# Changes to a minibinder against a cotton pentatricopeptide repeat protein

The target was a pentatricopeptide repeat-containing protein from Gossypium.

Target sequence: MFRHTFHSYSAMSHFLIAHNMFPQARFLLNFVVSRKGKGSASSVWALVLETKGTHQCNFVFDSLMIAYIDLGFFFFSDAIQCFGLVRNHKLRVPFRGCQYLLDRMMKISSLIVSLGFYMEILEYGFPPNMYSFNILMNKLCREDLIKDVQIVFDEIERRGLNASIVSFNTFFQQIL

Starting binder sequence: MKLSKEEKEELKENVKEVLEESAEFFIEDMGLDKEEVEKEKEKLQKKALKAVDEGNYIKAVLYVLKFMVKFLKKYKENQ

Folding the sequences together gives this model.
Amino acid sequence: MFRHTFHSYSAMSHFLIAHNMFPQARFLLNFVVSRKGKGSASSVWALVLETKGTHQCNFVFDSLMIAYIDLGFFFFSDAIQCFGLVRNHKLRVPFRGCQYLLDRMMKISSLIVSLGFYMEILEYGFPPNMYSFNILMNKLCREDLIKDVQIVFDEIERRGLNASIVSFNTFFQQIL
Amino acid sequence: MKLSKEEKEELKENVKEVLEESAEFFIEDMGLDKEEVEKEKEKLQKKALKAVDEGNYIKAVLYVLKFMVKFLKKYKENQ
């Protein structure tokens, strides 16, 4: 009886990472993500941690987030869940994955969702940057939403909802 | 660059498992030709395992990737 656990794909990915073959490792991680599909962030994350020697944890978590984002808008919740798992386990900030998700959100998601995610990752230690700030301010000016954003920021601070993605999603539904 | 005997056997097992699992996926889920996929799998598996025996571990993994890329590309061409 065959086991389709993808353990061997993960082990091979870590072998490639240990030899600095990052594009090849990303190919395998992308294959696993695409095979497991929607709602798989927890199982893929657990699979990757099951294989030893994750010296390149940031590369792996960045790659998993990017893989889900590249599958399309429908999978952004899986990418957010990957970030949540990193945060819940107090691991290093997956800077590239977070920036990539923010960039995609600013293009295709509501501005309020994008700002909420940005505030969440800033709290966890994502460094502020003028690139993201300028894009968000440009979109606010175009959409004439500056007052709405200020109201959302004030409400987030008033409620003390700056700690987690779960808290943010609850607050967001109350405002929208 | 040197793997222990145990590490070599583990790599050989991973090579076989990835090739078997991905071949099954290409045949059953992607509908690619069974005879073509199995023939190429046997060919590249033999090369990959020989490369492990020769101590060329990176080349062994690259043969596995060559197999996977070939049939992903063929699927895309059939779309």
């Amino acid at each position: 009886m065959f086991r389709h656990t993808f353990h061997s794909y993960s082990a091979m990915s870590h072998f490639l990472i240990a030899h600095n073959m990052f594009p090849q490792a990303r190919f395998l991680l992308n294959f696993v993500v695409s095979r497991k599909g929607k709602g798989s962030a927890s199982s893929v994350w657990a699979l990757v941690l099951e294989t030893k020697g994750t010296h390149q944890c940031n590369f792996v978590f960045d790659s998993l987030m990017i893989a889900y984002i590249d599958l399309g808008f429908f999978f952004f919740s899986d990418a957010i869940q990957c970030f949540g798992l990193v945060r819940n386990h107090k691991l290093r900030v997956p800077f590239r994955g977070c920036q990539y998700l923010l960039d995609r959100m600013m293009k295709i998601s509501s501005l309020i969702v994008s700002l909420g995610f940005y505030m969440e990752i800033l709290e966890y230690g994502f460094p502020p940057n003028m690139y993201s700030f300028n894009i968000l301010m440009n979109k606010l000016c175009r959409e004439d939403l500056i007052k709405d954003v200020q109201i959302v920021f004030d409400e987030i601070e008033r409620r003390g909802l700056n700690a987690s993605i779960v808290s943010f999603n609850t607050f967001f539904q109350q405002i929208l | 660059m040197k793997l222990s005997k145990e590490e070599k056997e583990e790599l050989k097992e991973n090579v076989k498992e990835v090739l078997e699992e991905s071949a099954e996926f290409f045949i059953e889920d992607m509908g690619l030709d069974k005879e073509e996929v199995e023939k190429e799998k046997e060919k590249l598996q033999k090369k990959a395992l020989k490369a492990v025996d020769e101590g060329n571990y990176i080349k062994a993994v690259l043969y596995v990737l060559k197999f996977m890329v070939k049939f992903l590309k063929k699927y895309k061409e059939n779309q």

All structures and outcomes here were predicted by computer, and none was measured.

## Round 1: S22Q

S22Q, in the binder's first helix, gave a large predicted loss against the starting design, the first template. The backbone of S22 had hydrogen-bonded to target Y9, whereas the variant could not be placed reliably. The longer glutamine may have hindered that close approach.

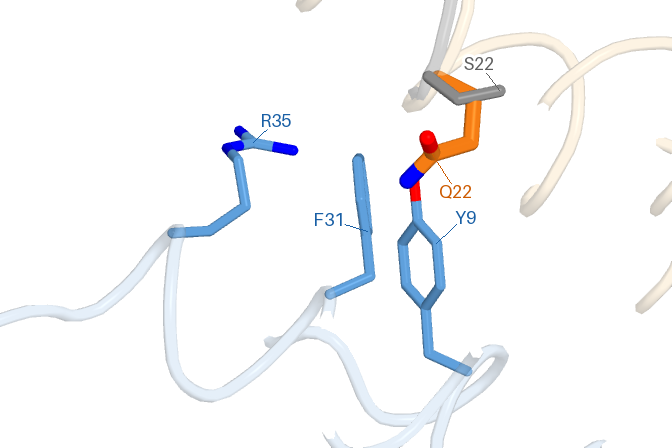
S22Q overlaid on the template's pose near target Y9, F31 and R35, with the old side chain gray, the new one orange and target residues blue. Each close-up shows one of several predicted models, with close polar atoms joined by dashes; only those that persist from model to model count as bonds in the text.

## Round 2: E21F

With E21F, also in helix 1, predicted affinity fell sharply. The glutamate had rested against target Y9, and no dependable complex emerged with phenylalanine. Losing the charge or adding a bulky ring could have been responsible.

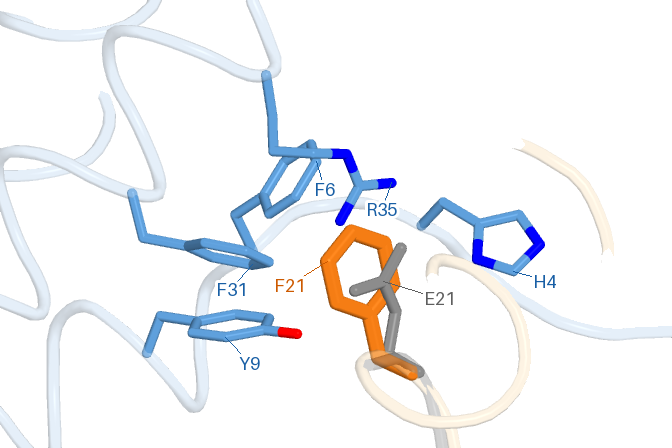
E21F overlaid on the template's pose, with target H4, F6, Y9, F31 and R35.

## Round 3: E24K

The E24K variant was predicted to bind far more weakly. E24, in helix 1, had lain against target H4, and reversing its charge left the binder's placement uncertain. Lysine may have been unwelcome so near the positive target R3.

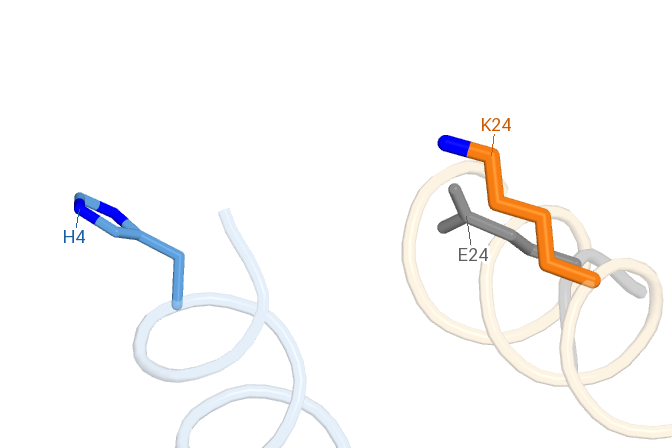
E24K with target H4.

## Round 4: V15Y/V18A

Predicted affinity decreased greatly with V15Y/V18A in helix 1. V15 had only grazed target M12, while V18 had sat against target S8, Y9 and M12. The variant had no trustworthy pose. Alanine may have left a gap, or tyrosine may have crowded the interface.

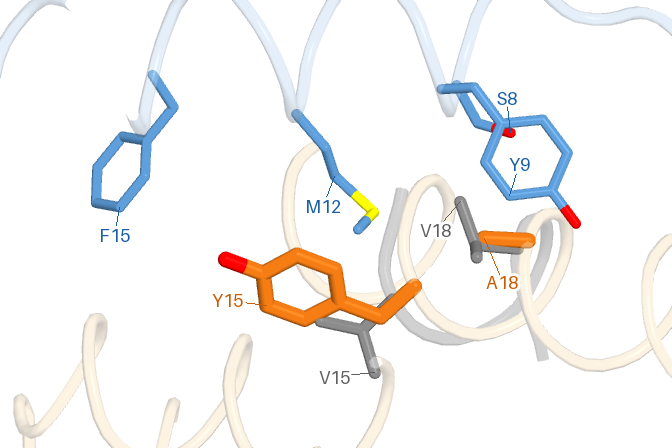
V15Y/V18A with target S8, Y9, M12 and F15.

## Round 5: E20L/Y57L

E20L/Y57L was predicted to diminish binding severely. E20, in helix 1, had made no consistent target contact, but Y57, in helix 3, had leaned on target F15. Losing that aromatic pairing was a plausible cause, though the changes were not separated and the new contacts were unclear.

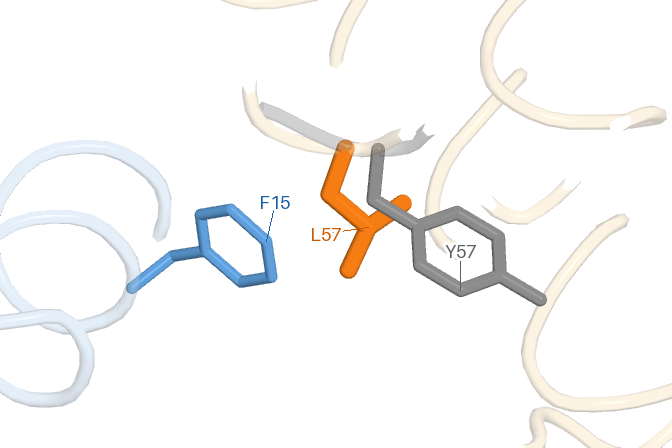
Y57L overlaid on the template's pose beside target F15.

## Round 6: L72V

L72V, in helix 3, brought a predicted loss. Leucine had reached both F27 and F31 of the target, whereas valine kept only F31, probably because it was too short to span the rings. Binder F26 gained a contact with target F31, evidently without making up the difference.

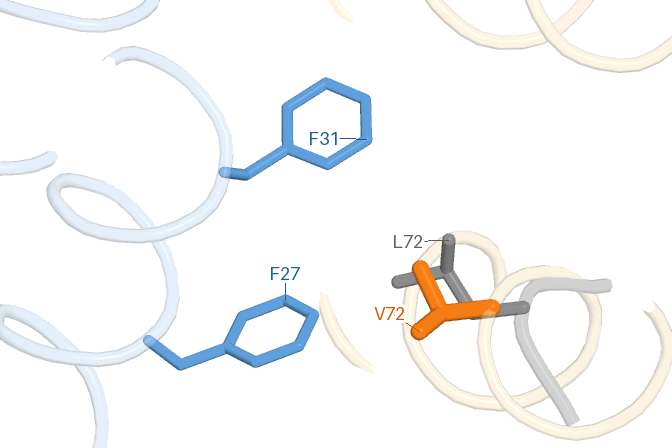
L72V with target F27 and F31.

## Round 7: M68N

Predicted affinity fell steeply with M68N. This helix 3 methionine had nestled among target Y9, F27, L28 and F31, and the variant found no convincing placement. A short, polar amide was probably a poor substitute for a flexible, nonpolar chain in so hydrophobic a patch.

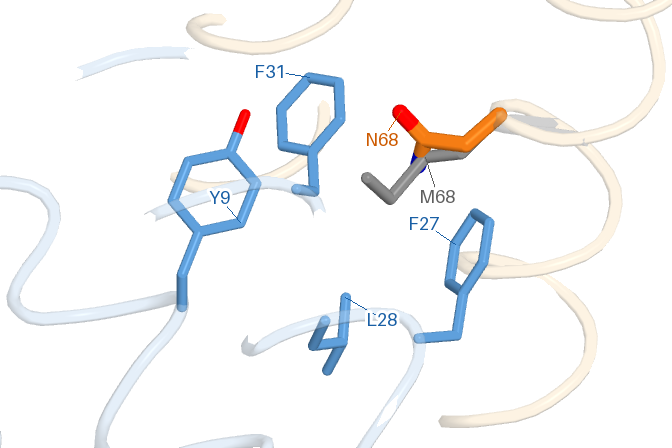
M68N overlaid on the template's pose, with target Y9, F27, L28 and F31.

## Round 8: L72K

With L72K, the binder was predicted to bind more weakly. Lysine stayed against target F27 but lost F31. Its slender hydrocarbon stem can lie along a ring, yet it apparently covered this pair less well than leucine.

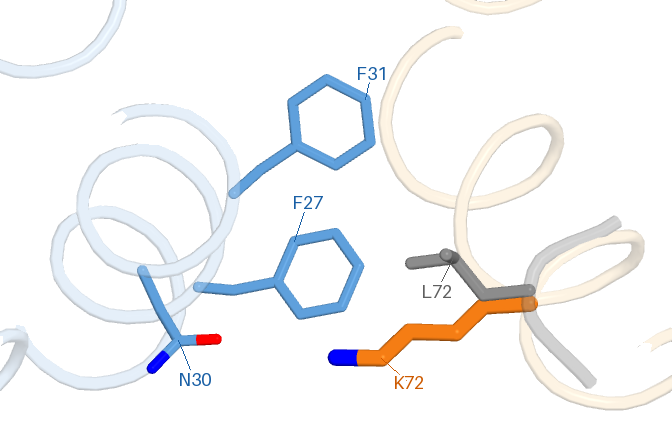
L72K with target F27, N30 and F31.

## Round 9: L3D

A large predicted loss followed L3D, in the loop at the binder's N terminus. L3 had only brushed target F15, yet the variant could not be positioned with confidence. So slight a contact did not explain the result.

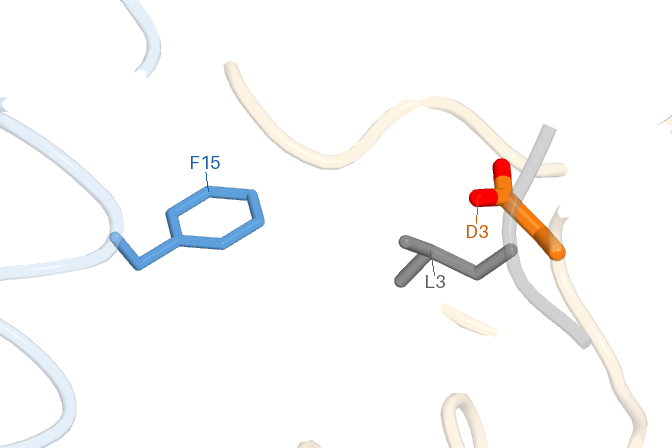
L3D overlaid on the template's pose near target F15.

## Round 10: E21K/L65A

E21K/L65A decreased predicted affinity greatly, leaving no reliable complex. E21 had touched target Y9, and L65, in helix 3, had fitted against target Q24, F27 and L28. The charge reversal, the loss of hydrophobic bulk, or both could have mattered.

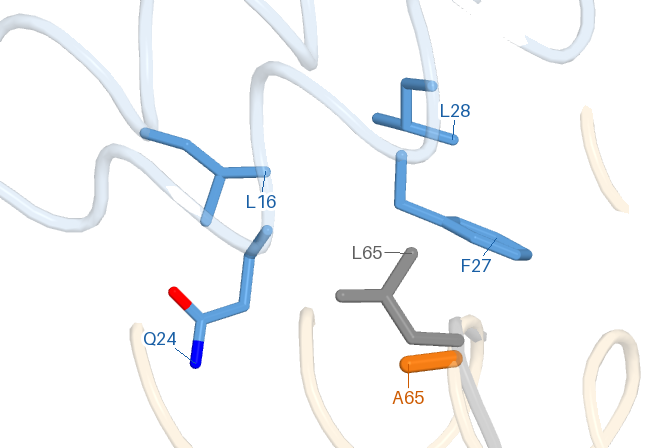
L65A overlaid on the template's pose, with target L16, Q24, F27 and L28.

## Round 11: E21M/F25Q

The helix 1 pair E21M/F25Q was predicted to diminish binding heavily. In the template, E21 met target Y9 and F25 lay against target F31 and R35, while the variant's contacts were uncertain. It lacked both an acid and a ring suited to aromatic and arginine neighbours, so neither change could be singled out.

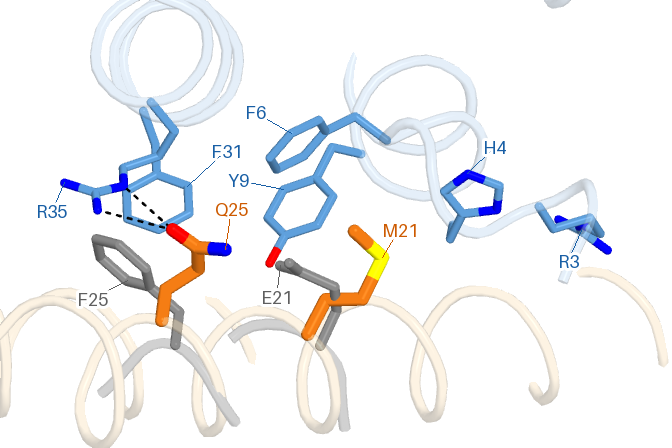
E21M/F25Q with target R3, H4, F6, Y9, F31 and R35.

## Round 12: E21R

E21R produced a large predicted loss. Glutamate's contact with target Y9 gave way to an ill-defined complex. Together with round 2, this suggested that position 21 needed negative charge, limited size, or both, near target R3 and R35.

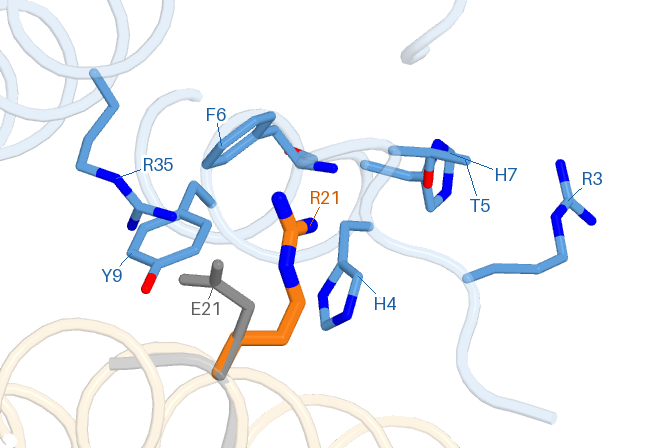
E21R overlaid on the template's pose, with target residues including R3, Y9 and R35.

## Round 13: S22I/E24Q

Predicted affinity fell a long way with S22I/E24Q. The template's contacts from S22 to target Y9 and from E24 to target H4 could no longer be traced reliably. Added bulk at 22 and lost charge at 24 echoed rounds 1 and 3, and either may have contributed.

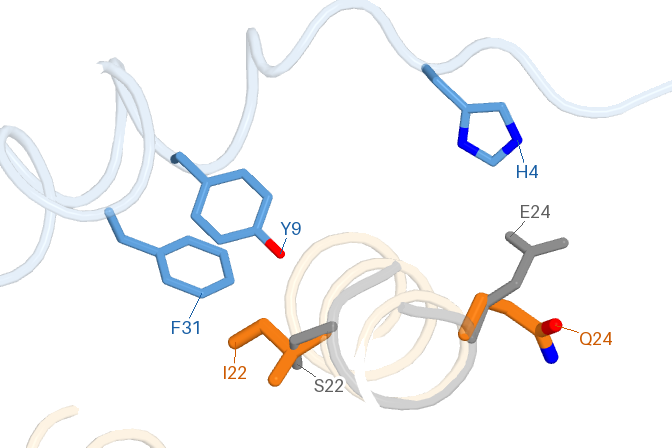
S22I/E24Q overlaid on the template's pose, with target H4, Y9 and F31.

## Round 14: V69A

With V69A, in helix 3, predicted affinity rose, and the variant became the template. Valine had pressed against target F27, which alanine only skimmed, while binder I58 gained a contact with target F15. The smaller side chain may have let the helix settle more favorably.

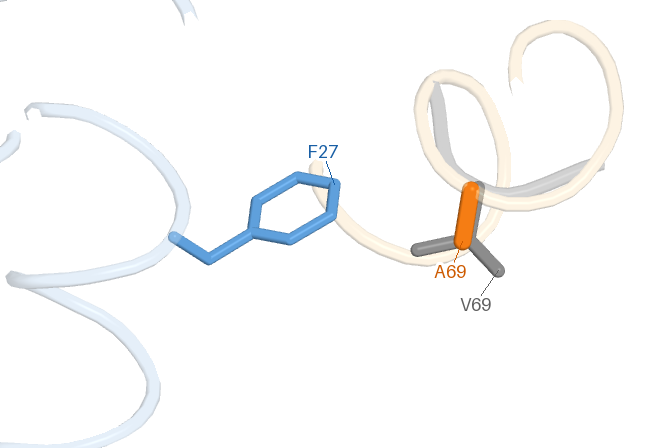
V69A with target F27.

## Round 15: N14A/F25L

N14A/F25L, in helix 1, was predicted to bind much more weakly than the V69A template. N14 had hydrogen-bonded to the target backbone at S8 and M12 and rested on M12, but alanine scarcely reached either. At 25, leucine kept target F6 and F31 but lost H4 and R35. Both changes thinned the interface, and their shares of the loss remained unknown.

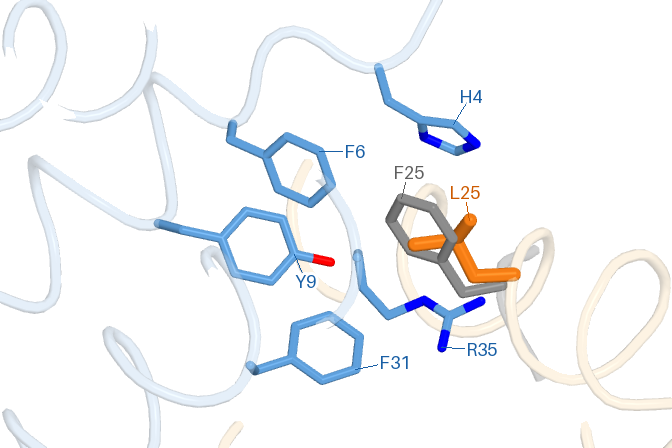
F25L with target H4, F6, Y9, F31 and R35.

## Round 16: E24Y/L72F

E24Y/L72F led to a large predicted loss and no credible pose. E24 had been in faint contact with target H4, and L72 had spanned target F27 and F31. Either new ring may have fitted poorly, or the acid at 24 may have been missed.

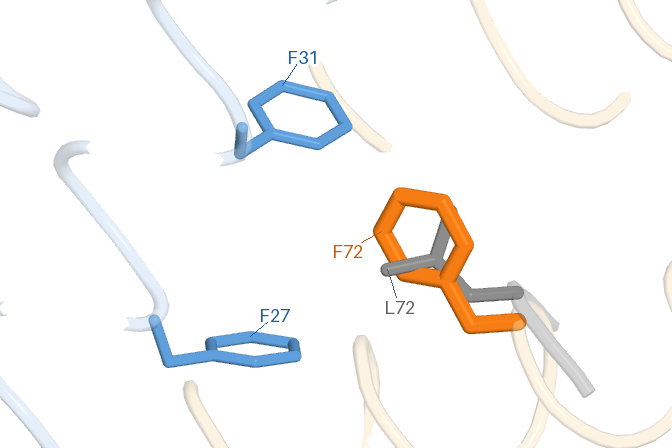
L72F with target F27 and F31.

## Round 17: E21D/L72K

E21D/L72K was predicted to boost binding, and both changes were kept alongside V69A. E21 had contacted target H4 and Y9 and hydrogen-bonded to S8. The shorter D21 formed salt bridges with target R3 and R35, lay against T5 and Y9, and hydrogen-bonded to Y9. K72 kept target F27, gave up F31 and hydrogen-bonded to N30.

Nearby, binder S22 gained contact with target F31 and lost a hydrogen bond to Y9, though its backbone still made one. Binder F25 lost target H4 and F6.

Since L72K alone had been a predicted loss, aspartate's charge pairing was a tempting explanation. However, round 8 used a different template and E21D was never tried alone, so the gain could be assigned only to the pair.

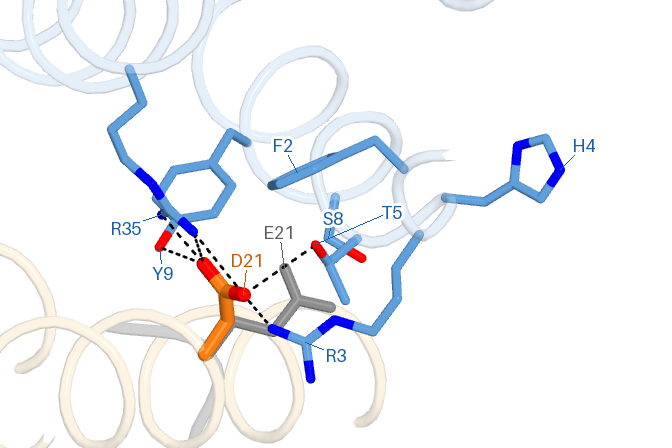
E21D with target residues including R3, T5, S8, Y9 and R35.

## The best design: E21D/V69A/L72K

The best design overall was predicted to bind far more tightly than the start, with a confidently modelled interface.

Final sequence: MKLSKEEKEELKENVKEVLEDSAEFFIEDMGLDKEEVEKEKEKLQKKALKAVDEGNYIKAVLYVLKFMAKFKKKYKENQ

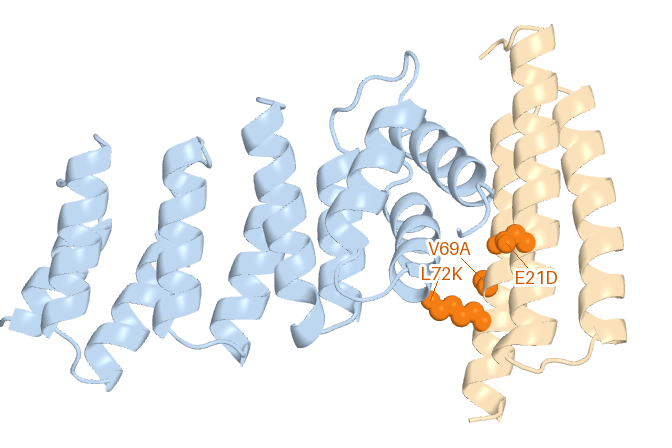
The whole final complex, with the target pale blue, the binder pale orange and the E21D/V69A/L72K side chains as orange spheres.

## What the predictions favored

On binder helix 3, the predictions favored nonpolar side chains along the target's hydrophobic face. Binder Y57, I58, V61, L62 and V64 covered target M12, F15, L16, H19 and M21, while binder L65 and M68 met the patch around target F27 and L28. Alanine was preferred to valine at 69. At 72, leucine beat valine and lysine as single changes, and lysine was carried forward only with D21 and A69.

On binder helix 1, they favored acids at 21 and 24, where D21 paired with target R3 and R35 and E24 with R3. A small serine at 22 suited the approach to target Y9. Binder N14 and E17 hydrogen-bonded to target S8, and binder V18 and F25 supplied nonpolar contact, though none of these was tested alone.

The changes to avoid, by these predictions, were positive charge or aromatic bulk at binder positions 21 and 24, larger residues at 22, a short polar residue at 68 and, for reasons the contacts left unexplained, aspartate at 3.